The starting design is a 73-residue helical minibinder that sets its first two helices against a loop-rich patch of its target, a GNAT family acetyltransferase from the Terrabacteria group.

Target sequence: MVVYIEDKKQKESISSIILADLPDWFGLPDSTAEYIKCSQELPFWAEIENNTAKGFINLKETSSDTAEIYVMGVLKTMHNNGIGKKLFEAFYSYAKEHNYSFIQVKTVQEGHYEEYDRTIQFYKKLGFKELECFPALWDEWNPCQIFIMAIK

Starting binder: GAGEALTPEEREELLRLLREYQRKLGRSVVQMTLQAIDSPNFFASVDEIIARARRKKVEPVVRFLERAKRKRQ

Folding the sequences together gives this model.
Amino acid sequence: MVVYIEDKKQKESISSIILADLPDWFGLPDSTAEYIKCSQELPFWAEIENNTAKGFINLKETSSDTAEIYVMGVLKTMHNNGIGKKLFEAFYSYAKEHNYSFIQVKTVQEGHYEEYDRTIQFYKKLGFKELECFPALWDEWNPCQIFIMAIK
Amino acid sequence: GAGEALTPEEREELLRLLREYQRKLGRSVVQMTLQAIDSPNFFASVDEIIARARRKKVEPVVRFLERAKRKRQ
């Protein structure tokens, strides 16, 4: 069941556990710690089953019109069980209720890493479209592709 | 020994291998290696890089790093 989480300690605990389970995407301690720290201050949803979080998604406002998927993760053993889609549906409903016009997400451009190519396929299946690639936003090894979705 | 740097020639070859195999190595392994590549203590952290490259089954990187490590023994 997807639950809106307000307690900052609970957000920290959930994100810490989930991101630690995903070293292929969150294998750099400093950047992972930053995600955990910042997620506490932002709208946060988790899939809770038997008092155990199986995944989470976090919303960051990047403009009055646009909500960003700041960070999301699902326990590796629970991949391909529809949890990511359920988390995104809660995110989308909230974004629509709060009158955002767009949802965006940033990821590494297709063709650079196999695990991020799989992440891109997930976003495309949700209905995201490519907006623009910014090769210098991060670094030359990690060209930043922005994906966008219009909220109906 | 531990705590030695890569030579300039080893550094250039490692960069070439990272570019060639980055898709299979994955972002975390590539970034971990890039963060260490100019360290004067590169070989203090090399075992973790080798282990991750081996788990990803990228043998050319494993063999290069193991050979470089043996030169310091």

All structures and outcomes here are computed rather than measured, and real binding may differ.

The binder's L18, R19, Q22, V30 and L34 gather around target W141, while its R23 and R27 meet the target stretch from G111 to D117. Binder S28 lies against the target loop around G27, and K56 reaches from the third helix to form a salt bridge with target D24. Each step applies one or two swaps to the template, the best design so far.

What does S28I do in the binder's second helix? It outperforms the start in silico and becomes the template. Serine hydrogen-bonds to the backbone of target P23, D24 and G27; isoleucine instead nestles against target D24, W25, G27 and L28. Binder R27 also trades its hydrogen bond to target N142 for bonds to Y116 and the W25 backbone. A snug fit may be worth more here than serine's bonds, for which water competes.

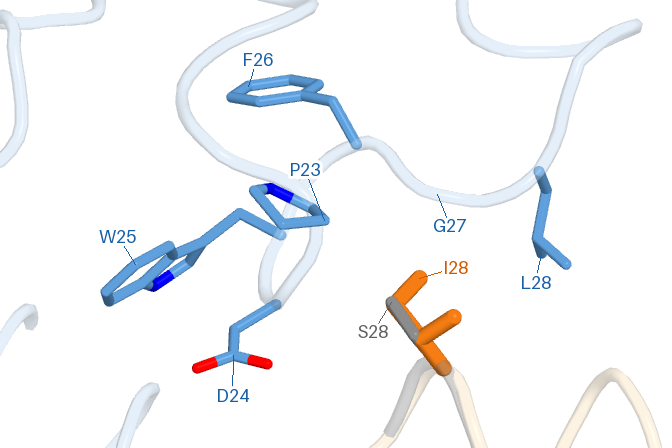
S28I beside target P23 to L28, with the old side chain in gray, the new one in orange and target residues in blue. Only one of the repeated predictions is pictured each time, with dashes for its possible hydrogen bonds; the text follows the consensus of the predictions, so the two can differ.

How do Q22R and I28R fare together? They rank far worse. In the first helix, R22 keeps glutamine's contacts with target Y113 and W141 and adds H112. R28 bonds to the target G27 backbone and touches P23, but leaves D24, W25 and L28. That lost packing is a plausible cost, though either swap could be responsible.

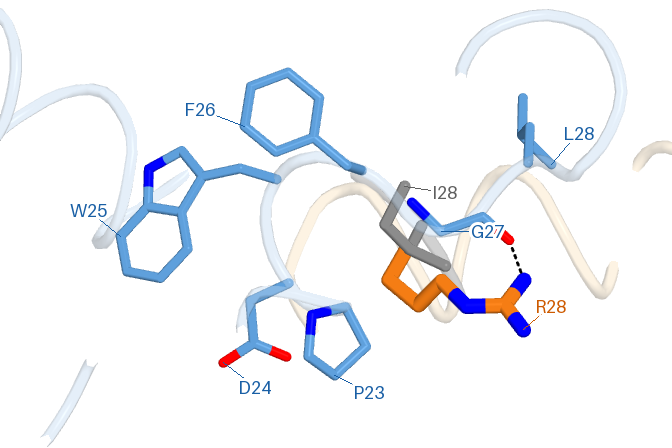
I28R with the target loop from P23 to L28.

What happens when L34A shortens a side chain in the second helix? The swap is predicted to destabilize the complex. Alanine still touches target W141, but presumably covers less of its ring than leucine does. Binder Q22 gains hydrogen bonds to target Y113 and the W141 backbone, while binder R19 loses its salt bridge to target E140.

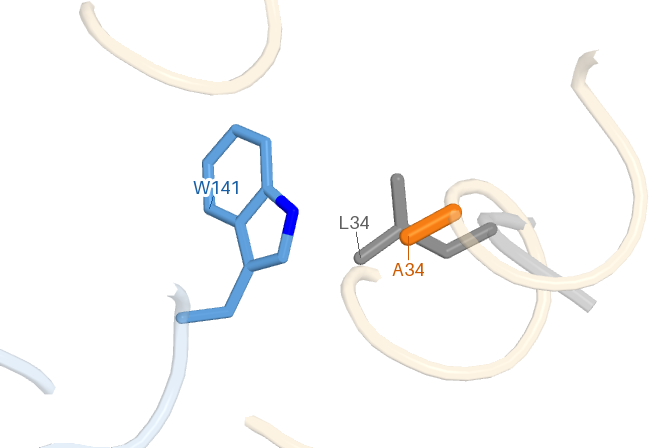
L34A next to target W141.

And R27M with L34F? This step underperforms in silico. Methionine keeps arginine's packing against target Y113 and Y116 and its main-chain bond to E115, but loses the N142 contact and the hydrogen bonds to W25 and Y116. Phenylalanine, like leucine, rests on target W141. The missing polar tip at 27 may matter, as may the extra bulk at 34.

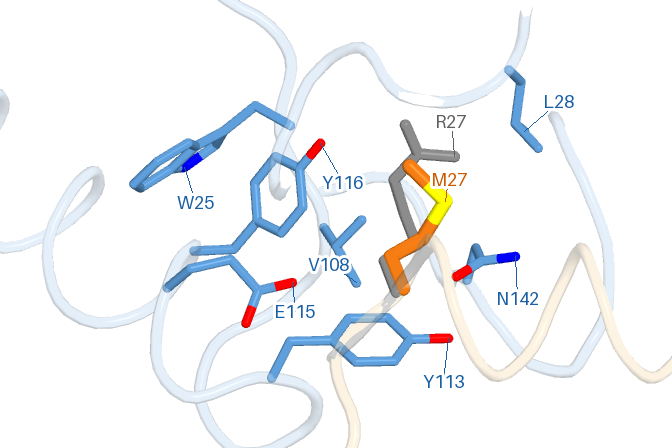
R27M among target W25, Y113, E115, Y116 and N142.

Does I28L, which only moves a methyl group, make a difference? Yes, it ranks worse. The binder's leucine retains target G27 and L28 but no longer reaches D24 or W25, and binder R27 returns to its original hydrogen bonding. Shape seems to count as well as hydrophobicity, since isoleucine branches closer to the backbone.

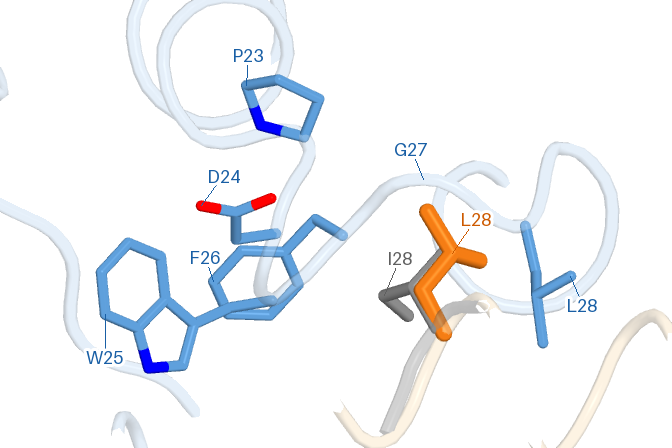
I28L alongside target P23 to L28.

What comes of pairing R27M with L34Y? The design underperforms by a wide margin in silico. Methionine sheds the same contacts as before, and tyrosine takes leucine's place against target W141. Only a hydroxyl separates this design from the phenylalanine version, suggesting that a polar group is unwelcome there, although the contacts look alike.

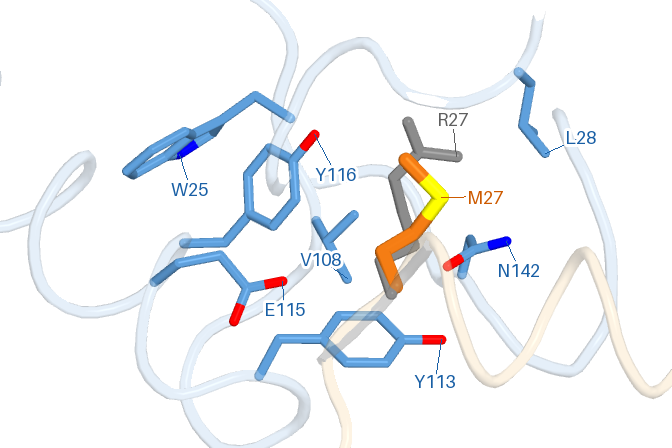
R27M, from the pairing with L34Y, near target W25, Y113, E115, Y116 and N142.

How does the target loop respond to I28N? Asparagine is predicted to destabilize the complex. It hydrogen-bonds to the target P23 backbone, but of isoleucine's packing partners it keeps only G27. Binder R27 again swings to target N142. As with serine, polar bonding appears to be a poor substitute for a nonpolar fit.

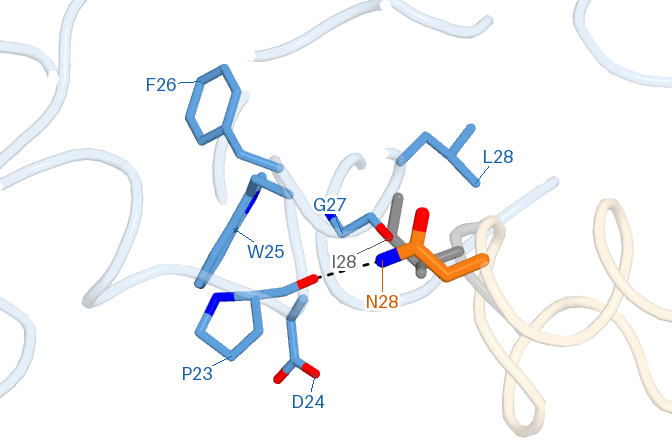
I28N facing target P23 to L28.

What about an aromatic ring there, with I28Y? It ranks worse than the template. Tyrosine keeps all of isoleucine's partners, adds target F26 and bonds to the W25 backbone, while binder R27 loses its own bond to that backbone. The contacts alone don't explain the result; perhaps the ring is too large to sit comfortably.

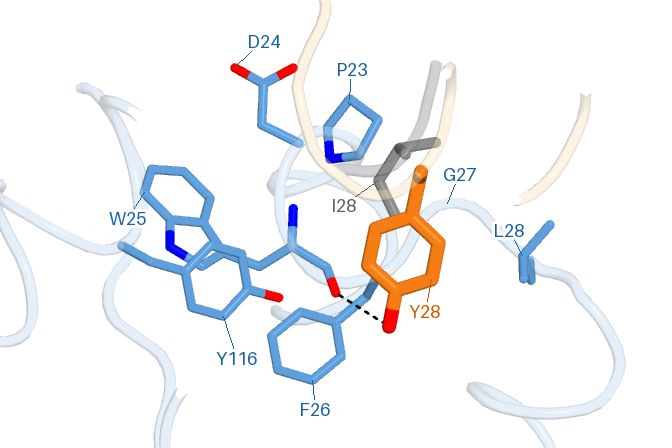
I28Y with target P23 to L28 and Y116.

Where do R23Y and I28V take the design? Together they are predicted to stabilize the complex, and both enter the template. In the first helix, arginine's salt bridge to target D117 and bond to the G111 backbone give way to a tyrosine that lies along G111, H112, Y113, E114 and D117 and hydrogen-bonds to D117. The main-chain bond to target E114 survives.

Valine, branched like isoleucine, holds target D24, W25 and G27 but releases L28. Binder R27 now bonds to target N142 in place of W25 and Y116. Tyrosine's broad contact is an appealing explanation, but neither swap is tested alone.

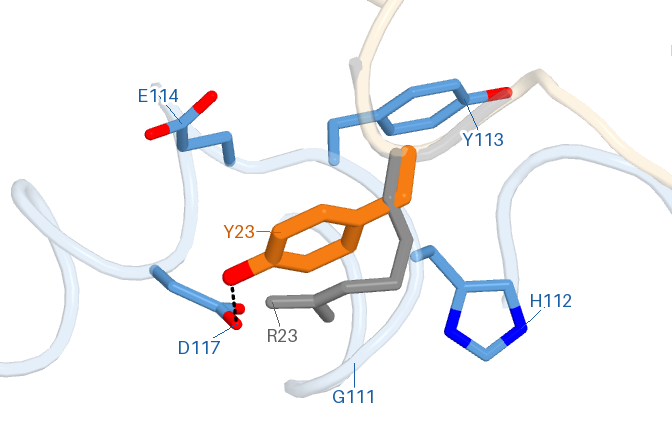
R23Y against target G111, H112, Y113, E114 and D117.

What if Y23R restores the arginine while G26S changes the binder loop between the first two helices? The pair ranks worse. Arginine loses tyrosine's contacts with target Y113 and D117, and its earlier salt bridge does not return. Serine, like glycine, only grazes the target. The cost could lie in the lost ring or in a turn that needs glycine's flexibility.

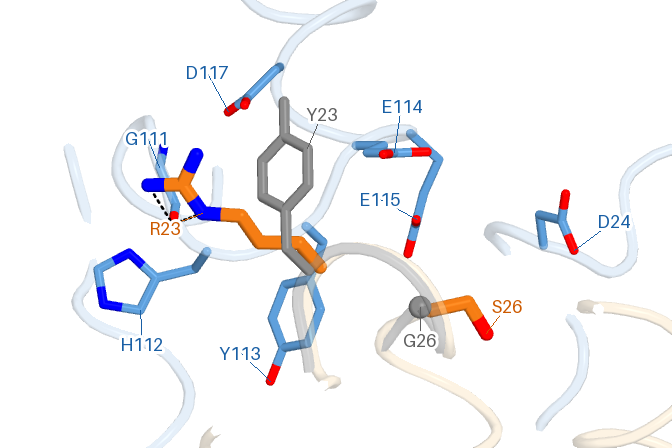
Y23R and G26S near target D24, G111 to E115 and D117.

How does L18E combined with R27V turn out? It underperforms the template in silico. Glutamate in the first helix still touches target W141, but puts a charge where leucine offers a nonpolar surface. Valine keeps target Y113, Y116 and E115 yet cannot reach N142, which also loses its hydrogen bond from binder Q31. Either change could contribute.

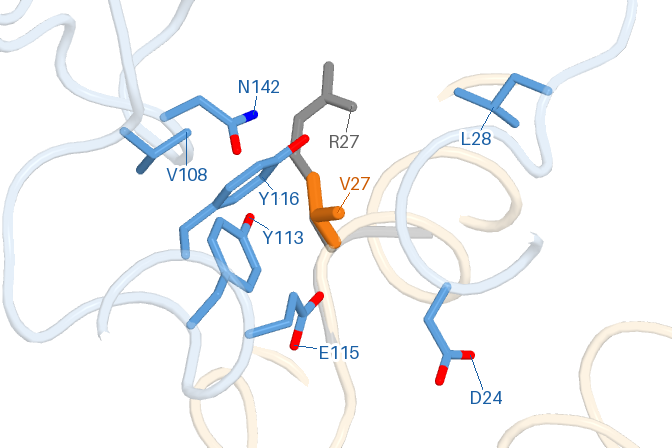
R27V with target Y113, E115, Y116 and N142.

What is the effect of Y23D plus G26R? They are predicted to destabilize the complex severely. Aspartate gives up tyrosine's packing and sits close to the equally negative target E114. Where glycine makes little contact, arginine forms salt bridges with target D24 and E115, but also approaches the positive R118. Repulsion and lost packing probably outweigh the new charge pairs.

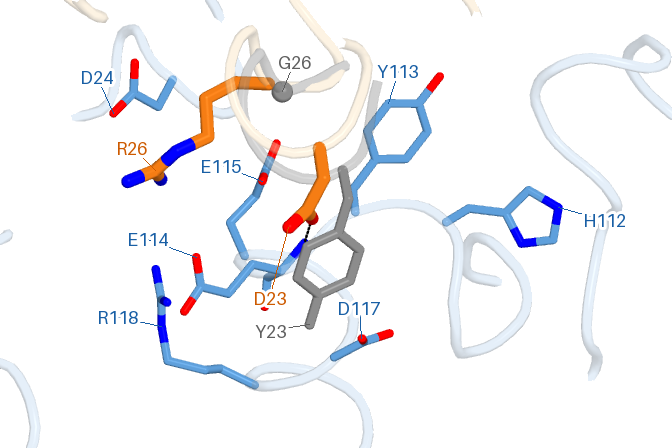
Y23D and G26R among target D24, H112 to E115, D117 and R118.

Does L18W change the picture? Hardly: it ranks about the same, so leucine stays. Both side chains lean on target W141, and a new hydrogen bond from binder R52 to the target P23 backbone brings no clear gain. The position seems to have room for a larger hydrophobic group.

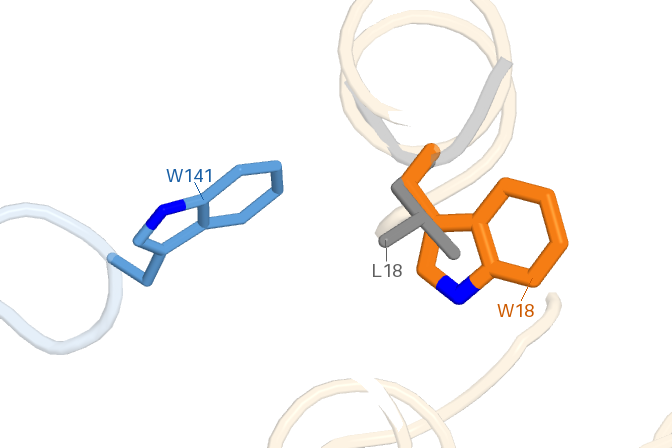
L18W beside target W141.

How do V30E and M32A play out in the second helix? They rank far worse. Glutamate stays against valine's partners, target Y113 and W141, and hydrogen-bonds to Y113. However, binder Q22 comes away from target W141, and binder Q31 loses its bond to target N142. Position 32 only skims the target with either side chain, so burying a charge between aromatic rings is the likelier cause, though it is not isolated.

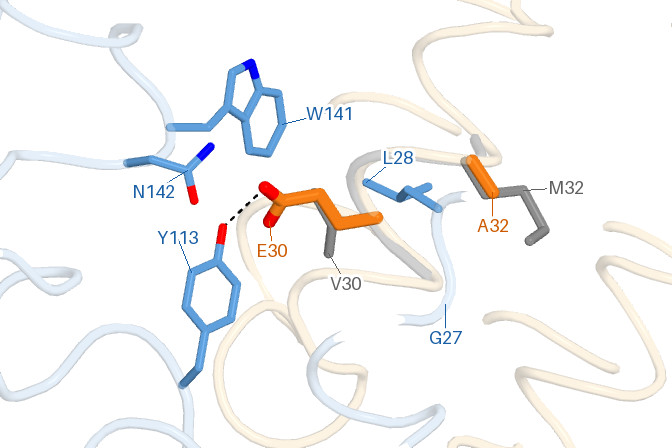
V30E and M32A with target G27, L28, Y113, W141 and N142.

What does R19Y bring to the first helix? It roughly matches the template in silico and is not kept. A hydrogen bond replaces the salt bridge to target E140, and packing against W141 persists, so a positive charge appears dispensable here.

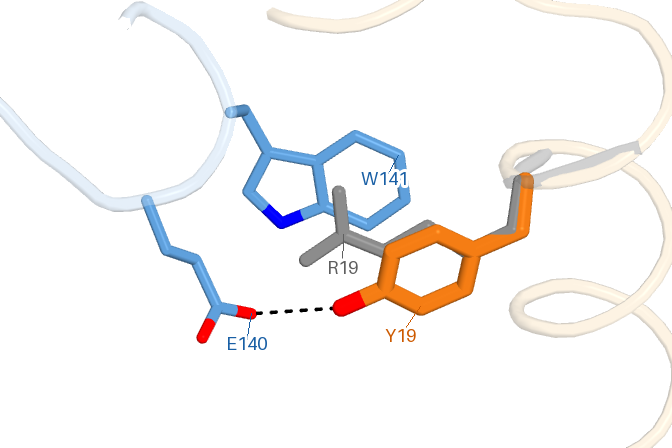
R19Y next to target E140 and W141.

And L15A, earlier in the same helix? Predicted stability is essentially unchanged, and the template stands. Leucine and alanine both merely brush target W141, as fits a position on the rim of the interface.

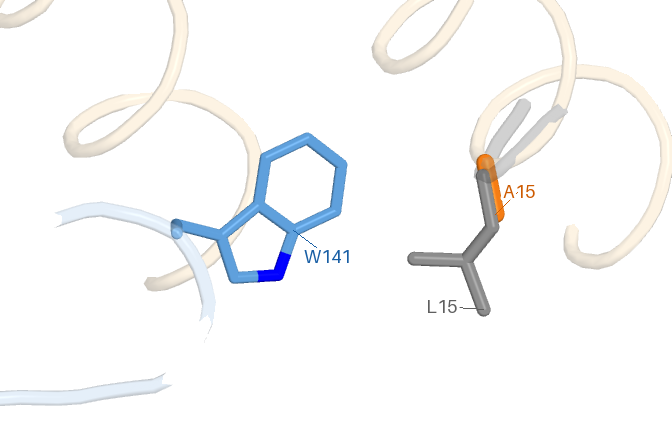
L15A near target W141.

The best design overall carries R23Y and S28V relative to the start, outperforms it in silico and has a confidently predicted interface.

Final binder: GAGEALTPEEREELLRLLREYQYKLGRVVVQMTLQAIDSPNFFASVDEIIARARRKKVEPVVRFLERAKRKRQ

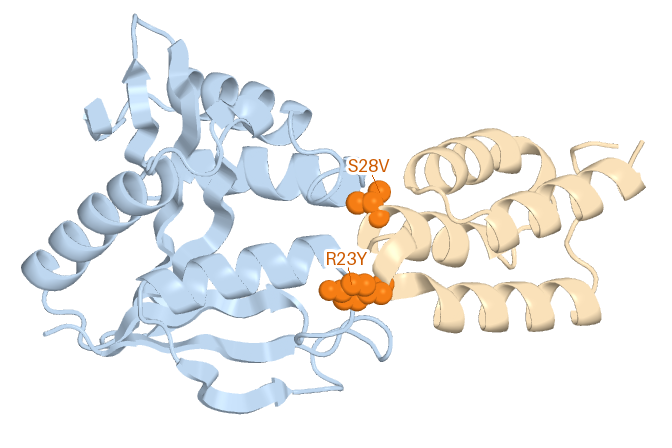
The whole final complex, with the target in pale blue, the binder in pale orange and its changed side chains, Y23 and V28, as orange spheres.

For this target, the predictions favor a largely nonpolar cradle for W141, built from binder L18, V30 and L34, with Q22 and V30 also covering target Y113. Leucine is the best residue tried at 34, whereas 18 accepts tryptophan, 19 tyrosine and 15 alanine. At binder 28 they favor a compact hydrophobic side chain branched near the backbone, either isoleucine or, alongside Y23, valine. The best design lays that tyrosine along target G111 to D117, keeps glycine at 26, and uses R27 both to pack against the target's tyrosines and to hydrogen-bond.

The predictions argue against leucine, asparagine or tyrosine at binder 28 and alanine at 34. On the weaker evidence of paired swaps, they also discourage acidic residues at 18, 23 or 30, arginine at 22 or 28, aromatic rings at 34, and taking away the polar tip of R27.